# Reading a Nanobody's Grip on a Receiver Domain, One Replacement at a Time

An aspartate sits at the heart of this site, on a strand of the target, with greasy helix residues on one side and lysines close by. A binder must satisfy its charge while also covering the oily surface around it. Which side chains can do both?

The target is a response regulator receiver domain-containing protein from Ohtaekwangia. Receiver domains typically act as phosphorylation-controlled switches in bacterial signalling. The binder is a nanobody, a single antibody domain that grips mainly with three loops, CDR1 to CDR3. Every structure and every verdict on binding here comes from computer prediction; nothing was measured at the bench.

Target sequence: MENTICFFLVDDDADDQEIFSLALQGVKASTRLEFANDGVEAITRIQNDTSFLPHCIFIDLNMPRMNGQQCLQELRKIDRISQVPIVMYSTTVHPQYLKDALHHGATDFIEKPITIEALTESLSKVFHMLKDSFAVITRSVSKS

Starting nanobody sequence: EVQLVESGGGLVQAGGSLRLSCVASGITVRYNWLAWYRQPPGNERDWVATIALISTFYADSVKGRFTVSRDNAKNTLYLQMNSLEPEDTATYYCWDYQNEIWGQGTLVTVSS

Predicted starting complex, target first:
């Protein structure tokens, strides 16, 4: 059983990618981080590398070639990751963005925090949710 | 049937605190995205806060003063309101994203 939780960040900004990496290291847990620079790259990697199965996908809402909502919709068409949590990740939050994300199958939505410490806190919550979900699923299967 | 019932509203002095409750039935609060909205007298409903599965969001006007939370055992959503200002006077509504259902509201009046 693999104990490392793999995060996959889809974000076109190298500085955002580095900030996310630093924040994830602060979680103080066994994690791995993979990147895609845009939605097309993310979709292509998932489609072409069937051994790549992240535990959670983060999608930047505002990307220039394929926006995050389009990326979300395309990823949800891929059966082998249908149960993988997808979290929308944005610098701004409006109620309509939250409604649209849920409608298109997002698991959650995170506003990009101002500080690395705040981002680490958010990522820690995601990490614990992922561990709890795996534990619940495992217990449910063993009772059948 | 899905129902949301708000309570806890009332009259409070500026600088005071109040906690609103939204008791849900027909859904499980743990698994739903839920929100608080408010409607000031003579105005439209404004978004206040949202709680998703693991994340919370706040309108800029309430950040640092309001906290949304849930109690899964009581199937209840809360809004803790601190450092209240007269501008916070409104009818507060609970809303469920998945079913698009509103509660009936609870009135909060903040006096100067």
């Amino acid at each position: 059983m693999e104990n490392t939780i793999c995060f996959f960040l889809v974000d076109d900004d190298a500085d955002d990618q580095e900030i996310f990496s630093l924040a994830l290291q602060g979680v103080k847990a066994s994690t791995r981080l993979e990147f895609a620079n845009d939605g097309v790259e993310a979709i292509t990697r998932i489609q072409n590398d069937t051994s790549f199965l992240p535990h959670c996908i983060f999608i930047d809402l505002n990307m220039p070639r394929m926006n995050g909502q389009q990326c979300l919709q395309e990823l949800r068409k891929i059966d082998r990751i249908s149960q993988v949590p997808i979290v929308m990740y944005s610098t701004t939050v409006h109620p309509q963005y939250l409604k649209d994300a849920l409608h298109h199958g997002a698991t959650d939505f995170i506003e990009k925090p101002i500080t690395i410490e705040a981002l680490t806190e958010s990522l820690s919550k995601v990490f614990h949710m992922l561990k709890d979900s795996f534990a619940v699923i495992t217990r449910s299967v063993s009772k059948s | 049937e899905v129902q949301l019932v708000e309570s806890g509203g009332g009259l409070v002095q500026a600088g005071g605190s109040l906690r609103l409750s939204c008791v849900a039935s027909g859904i499980t609060v743990r698994y739903n995205w839920l929100a608080w909205y408010r409607q000031p007298p003579g105005n439209e409903r404004d978004w206040v806060a949202t709680i998703a599965l693991i994340s919370t969001f706040y309108a800029d006007s309430v950040k640092g003063r309001f906290t949304v939370s849930r109690d899964n055992a009581k199937n209840t959503l809360y809004l803790q309101m601190n450092s209240l200002e007269p501008e916070d006077t409104a009818t507060y509504y609970c809303w469920d994203y998945q079913n698009e259902i509103w509660g009936q509201g609870t009135l909060v009046t903040v006096s100067s």

Residues are counted straight along each chain, not by an antibody numbering scheme. The aspartate is the target's Asp108. In the starting design, the binder's Leu53 and Ile54 hydrogen-bond to it through their backbones, and Trp33 packs against it. Nearby, Phe57 fills a greasy patch formed by the target's Val93, Leu98 and Phe109, while Tyr97 lies along the helix carrying Leu98, Lys99 and Leu102.

## 1. Position 53, in CDR2

Is the effect of isoleucine in place of Leu53 on affinity positive, negative, or null?

Positive, by prediction, so Ile53 joins the working design. Leu53 touches the target only through its backbone hydrogen bond to Asp108. Ile53 keeps that bond and also packs against the target's Thr107 and Met129. The added nonpolar contact probably helps.

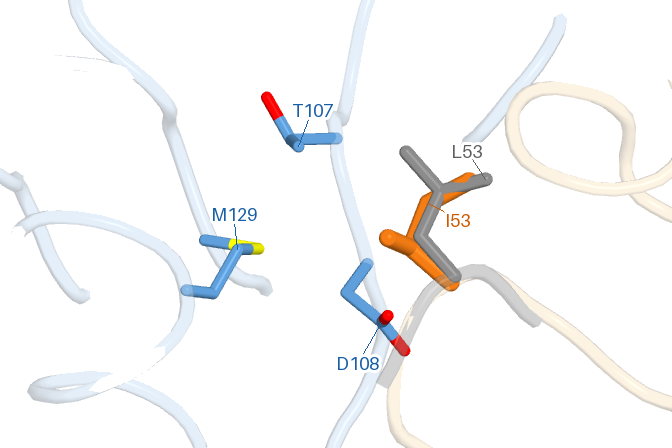
Isoleucine (orange) in place of Leu53 (gray), with the target's Thr107, Asp108 and Met129 in blue. The close-ups each come from a single predicted structure, whose polar contacts are dashed; the text counts only contacts that most of the models share.

## 2. Position 97, in CDR3

Had the binder carried phenylalanine in place of Tyr97, would it have held the target more firmly?

No, far less firmly, according to the model, and Tyr97 stays. Yet both side chains pack on the target's Leu98, Lys99 and Leu102. The replacement removes only a hydroxyl, which makes no visible bond to the target, so the contacts do not explain the drop.

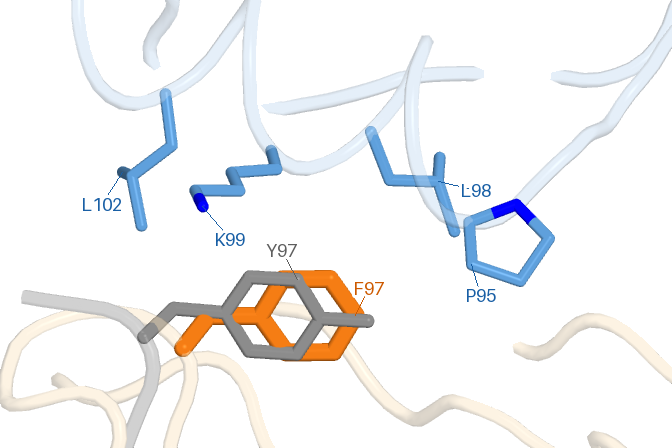
Phenylalanine in place of Tyr97, with the target's Pro95, Leu98, Lys99 and Leu102.

## 3. Positions 33 and 98, in CDR1 and CDR3

How does tyrosine in place of Trp33, together with isoleucine in place of Gln98, look for binding?

Poor: predicted binding deteriorates, and the working design is unchanged. Trp33 packs on the target's Leu98, Leu102, Thr107 and Asp108, and its side chain hydrogen-bonds to the backbone of Thr107. Tyr33 keeps the bond but packs only on Leu102 and Thr107. Ile98, meanwhile, loses the contact Gln98 makes with Leu102. The smaller ring may cover too little surface, though the pair cannot be untangled here.

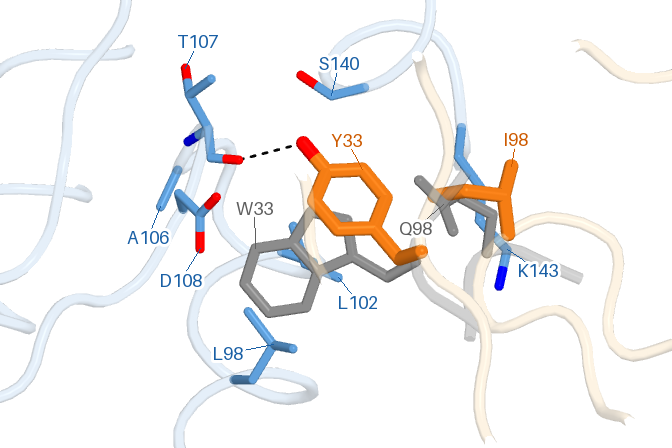
Tyrosine in place of Trp33 and isoleucine in place of Gln98, with the target's Leu98, Leu102, Ala106, Thr107, Asp108, Ser140 and Lys143.

## 4. Position 57, in CDR2

What does arginine in place of Phe57 do to binding?

Decline, and a large one by prediction; Phe57 remains. Phe57 packs on the target's Val93, Leu98 and Phe109, all nonpolar. The model cannot settle on a position for Arg57. A likely reason is that a charged side chain is a poor match for such a greasy patch.

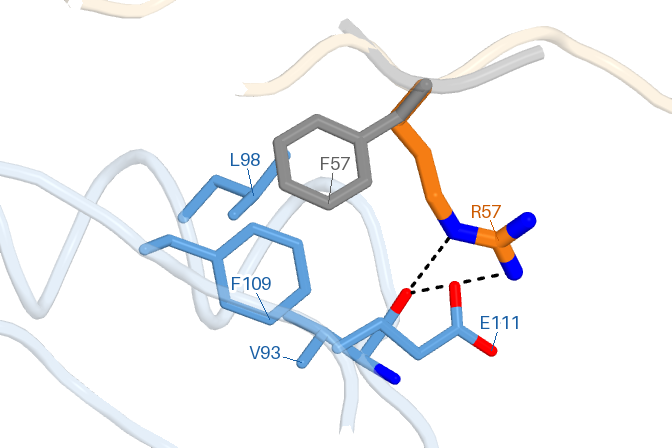
Arginine in place of Phe57, with the target's Val93, Leu98, Phe109 and Glu111.

## 5. Position 97 again

Quick question: does isoleucine in place of Tyr97 make the binder bind the target better?

Yes, predicted binding goes up, and Ile97 joins Ile53 in the working design. The side chain gives up Leu98 but still packs on the target's Lys99 and Leu102, and the backbone at 97 now hydrogen-bonds to His103. The binder's Glu100 also comes to rest against His103, while Ile54 loses a contact with Ile110. The new contacts around His103 may outweigh those lost.

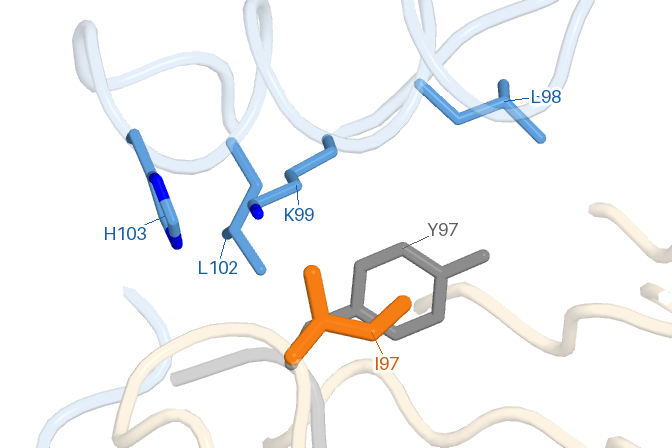
Isoleucine in place of Tyr97, with the target's Leu98, Lys99, Leu102 and His103.

## 6. Positions 33 and 97 together

Is the effect on affinity positive, negative, or null when isoleucine takes the place of Trp33 and tryptophan that of Ile97?

Negative, and strongly so in the model; neither replacement is kept. Trp33 offers broad packing and a bond to Thr107's backbone, and Ile97 holds Lys99, Leu102 and His103. Neither new side chain can be placed with confidence. Swapping large for small and small for large may upset the fit at both positions, but the trial cannot say which matters more.

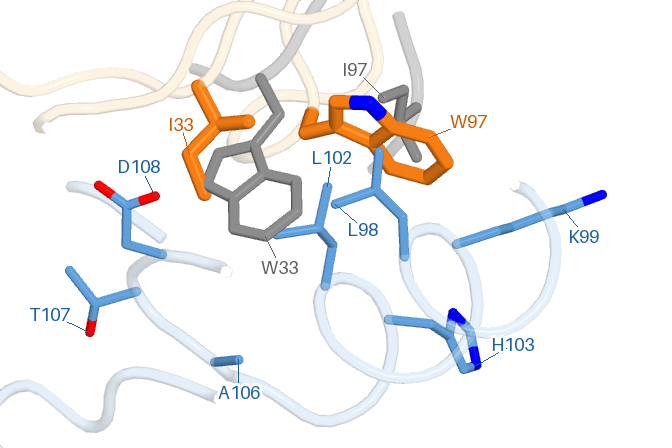
Isoleucine in place of Trp33 and tryptophan in place of Ile97, with the target's Leu98, Lys99, Leu102, His103, Ala106, Thr107 and Asp108.

## 7. Positions 55 and 99, in CDR2 and CDR3

Would arginine in place of Ser55, combined with proline in place of Asn99, give a firmer hold on the target?

No, a far weaker one is predicted, and the working design stands. Ser55's side chain hydrogen-bonds to the target's Asp108 and to the backbone of Phe109; Asn99 has no lasting contact. Both newcomers are modelled without a trustworthy position. Arginine's charge might seem to suit Asp108, but its bulk may not fit where serine did. Proline's share of the loss is unknown.

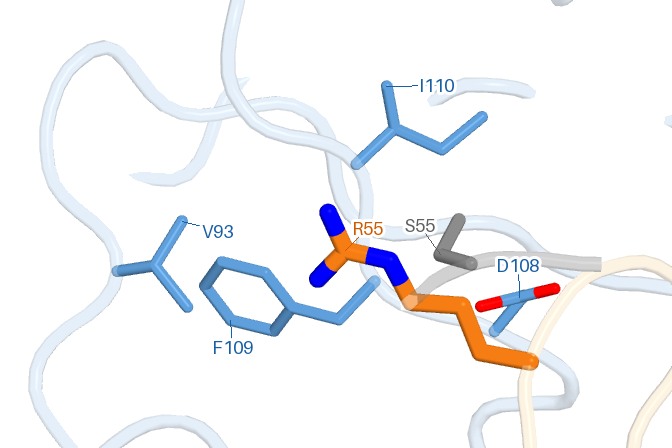
Arginine in place of Ser55, with the target's Val93, Asp108, Phe109 and Ile110.

## 8. Position 33 once more

How does histidine in place of Trp33 look for binding?

Very poor: the model expects a large loss, and Trp33 stays. His33 still packs on the target's Leu102 and Thr107 and keeps the bond to Thr107's backbone, but drops Leu98 and Asp108. Elsewhere, Ile97 loses Lys99 and Gln98 loses Leu102. Ala52 moves against Leu102 and Asp108, and Ser55 gains a backbone bond to Asp108, apparently too little to compensate. The smaller, more polar ring probably covers the greasy surface less well.

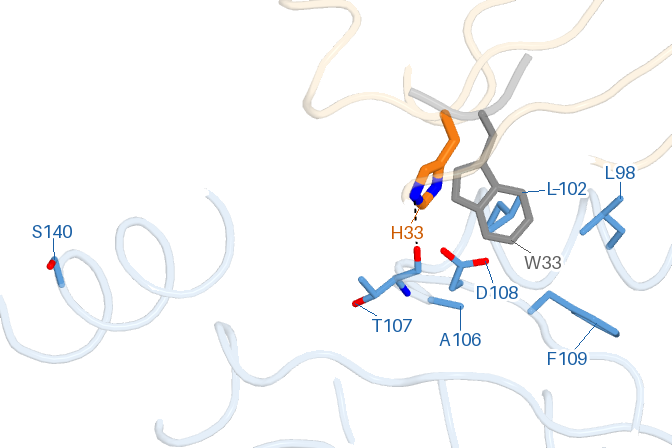
Histidine in place of Trp33, with the target's Leu98, Leu102, Ala106, Thr107, Asp108, Phe109 and Ser140.

## 9. Position 55 alone

What is the binding consequence of asparagine in place of Ser55?

None, or close to it, by prediction; Ser55 is retained. Asn55 makes the same hydrogen bonds, to the target's Asp108 and to the backbone of Phe109. Another modest, uncharged polar side chain seems able to do serine's job.

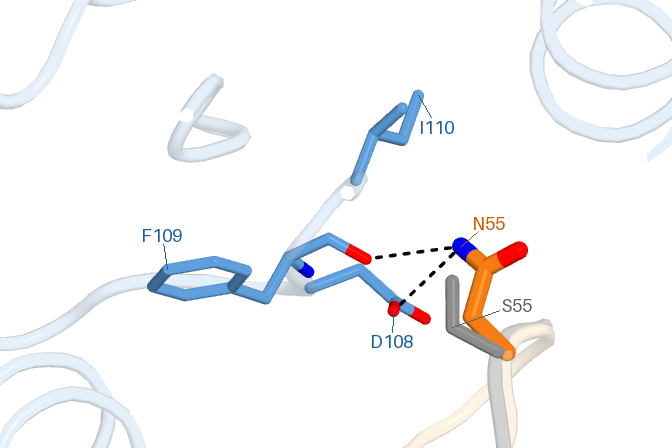
Asparagine in place of Ser55, with the target's Asp108, Phe109 and Ile110.

## 10. Position 32, in CDR1

Quick question: does histidine in place of Asn32 improve the binder's hold?

No, it is predicted to bind worse, and Asn32 stays. Neither side chain has a steady contact with the target. The one visible change is at a distance, where the binder's Glu100 no longer packs on His103. That may contribute, but the contacts do not show how position 32 causes it.

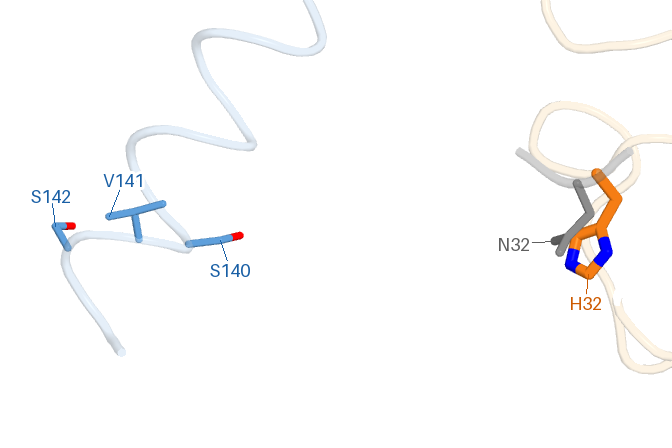
Histidine in place of Asn32, with the target's Ser140, Val141 and Ser142.

## 11. Positions 31 and 33, in CDR1

Is the effect on affinity positive, negative, or null with phenylalanine in place of Tyr31 and serine in place of Trp33?

Negative, by a wide predicted margin, so neither is carried forward. Position 31 has no steady target contact before or after. Ser33 reaches only the target's Leu102, losing Trp33's other packing and its bond to Thr107. Ile97 shifts from Lys99 to His103, Gln98 loses Leu102, and new contacts from Ala52 and Ser55 to Asp108 do not rescue the design. Serine's small size is a plausible cause, though the replacements were tested together.

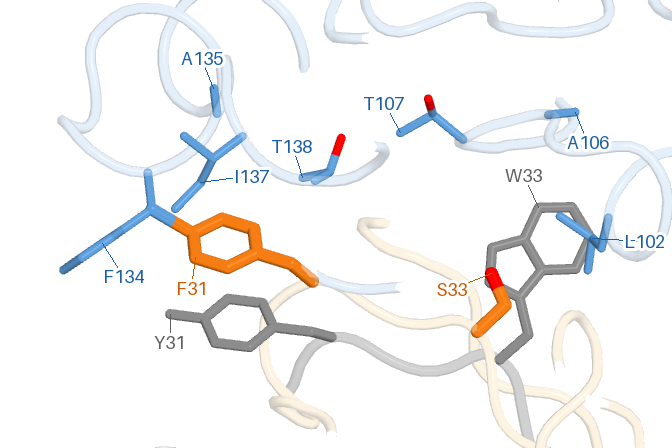
Serine in place of Trp33 and phenylalanine in place of Tyr31, with the target's Leu102, Ala106, Thr107, Phe134, Ala135, Ile137 and Thr138.

## 12. Position 54, in CDR2

Would lysine in place of Ile54 let the binder grip the target more firmly?

No, much less firmly, the model suggests, and Ile54 remains. Ile54 hydrogen-bonds to the target's Asp108 through its backbone and packs on Asp108, Lys125, Val126 and Met129. Lys54 has no dependable modelled position. Its positive charge would probably be unwelcome near the target's Lys125.

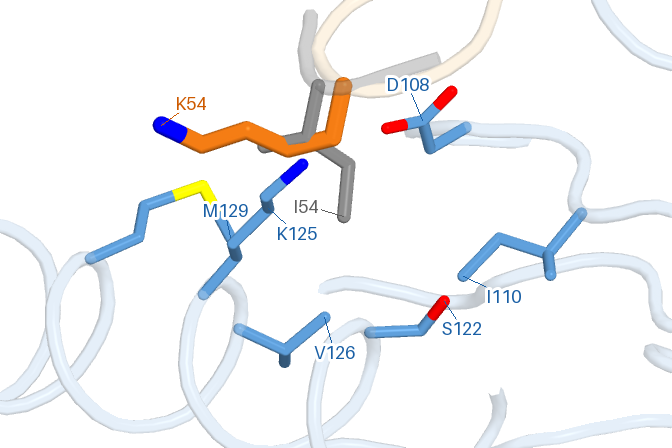
Lysine in place of Ile54, with the target's Asp108, Ile110, Ser122, Lys125, Val126 and Met129.

## 13. Position 32 again

How does aspartate in place of Asn32 look for binding?

Unremarkable, with predicted binding about unchanged; Asn32 is kept. Neither side chain has a steady contact with the target, which fits the flat result.

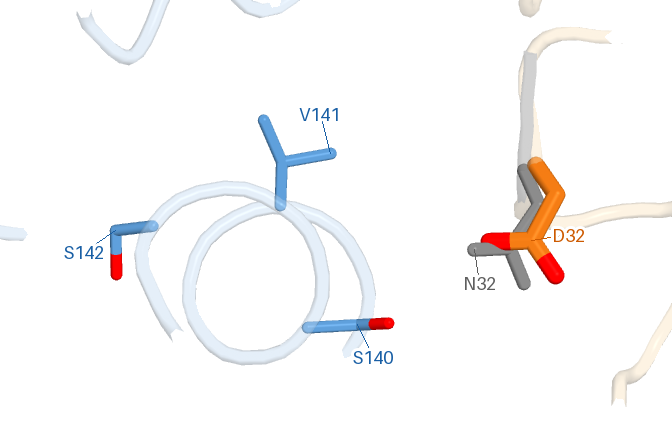
Aspartate in place of Asn32, with the target's Ser140, Val141 and Ser142.

## 14. Positions 31 and 54 together

What do alanine in place of Tyr31 and threonine in place of Ile54 do to binding?

Improvement, by prediction, and both enter the working design beside Ile53 and Ile97. Thr54 keeps isoleucine's backbone bond and packing, and its side chain adds a hydrogen bond to the target's Asp108. Ile53 also packs on Asp108 now, while Ser55 gives up its own bond there. Ala31, like Tyr31, has no steady contact. Threonine's polar group beside a charged aspartate is a reasonable explanation, but alanine's part was not isolated.

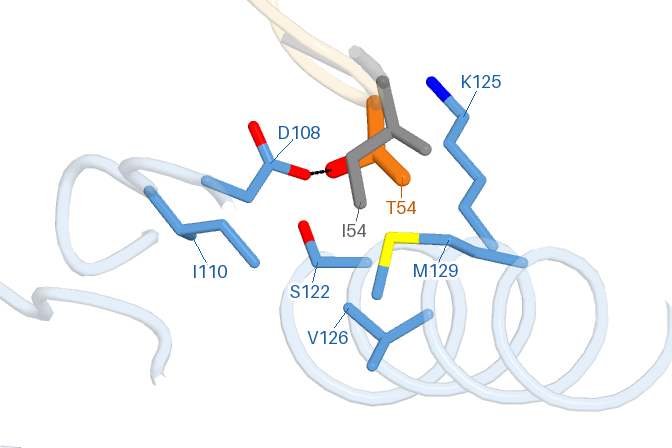
Threonine in place of Ile54, with the target's Asp108, Ile110, Ser122, Lys125, Val126 and Met129.

## 15. Position 55, a different chemistry

Quick question: does isoleucine in place of Ser55 make the binder bind better?

No, it is predicted to bind far worse, and Ser55 stays. In the working design, serine's side chain still hydrogen-bonds to the backbone of the target's Phe109. Isoleucine has no polar group to replace that bond, and the model finds no reliable place for it.

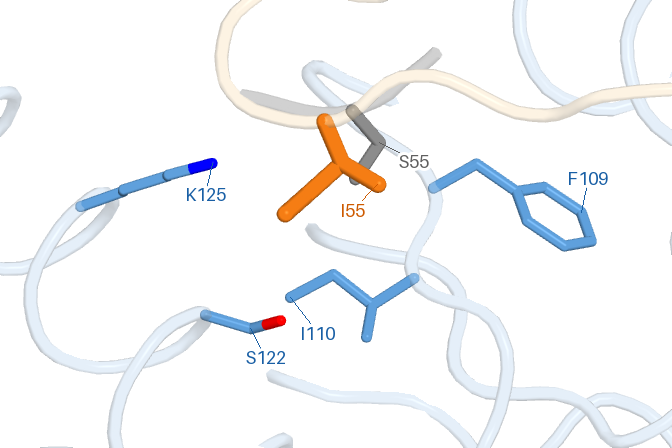
Isoleucine in place of Ser55, with the target's Phe109, Ile110, Ser122 and Lys125.

## 16. Position 97, a last look

Is the effect of histidine in place of Ile97 on affinity positive, negative, or null?

Negative, and heavily so by prediction; Ile97 is kept. Ile97 packs on the target's Lys99 and Leu102, with a backbone bond to His103. His97 merely grazes Leu102, and the binder's Trp95 and Glu100 lose Lys99 and His103 respectively. The more polar ring is probably a weaker partner for Leu102.

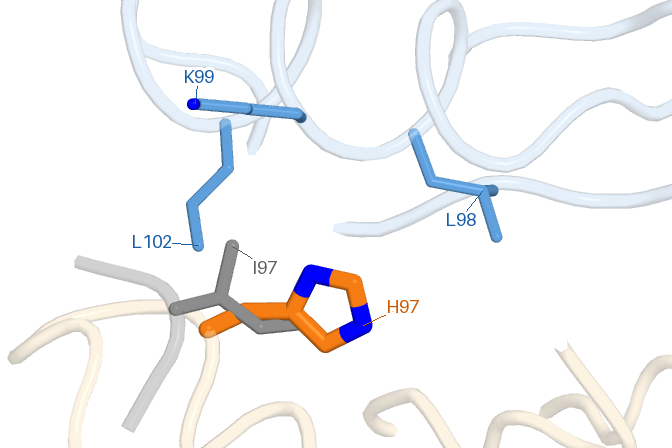
Histidine in place of Ile97, with the target's Leu98, Lys99 and Leu102.

## The design that remains

The best design overall is the one reached in trial 14, carrying Ala31, Ile53, Thr54 and Ile97. It is predicted to bind far better than the starting nanobody.

Final nanobody sequence: EVQLVESGGGLVQAGGSLRLSCVASGITVRANWLAWYRQPPGNERDWVATIAITSTFYADSVKGRFTVSRDNAKNTLYLQMNSLEPEDTATYYCWDIQNEIWGQGTLVTVSS

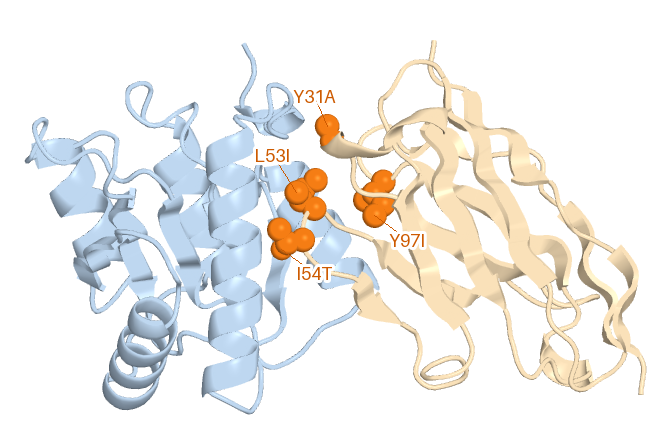
The whole final complex, target in pale blue and binder in pale orange, with the side chains that differ from the start as orange spheres.

## What this target wants from a binder

The predictions favor a broad aromatic side chain at position 33, lying over Leu98, Leu102, Thr107 and Asp108. Every smaller replacement there fared worse, though only histidine was tested alone. They also favor an aromatic at 57 for the greasy patch of Val93, Leu98 and Phe109, where arginine did badly.

Around Asp108, position 53 prefers isoleucine to leucine. Position 54 appears to suit threonine, which can both pack and hydrogen-bond, with the caveat that Ala31 arrived with it; lysine is best avoided. Position 55 calls for a small polar side chain: serine and asparagine did about equally well, isoleucine failed, and arginine failed alongside a proline.

At 97, isoleucine is the favorite beside Lys99 and Leu102. Histidine and phenylalanine are predicted to be poor, the latter for reasons the contacts leave open. Finally, position 32 tolerates aspartate but not histidine, a reminder that a residue without steady target contact can still matter.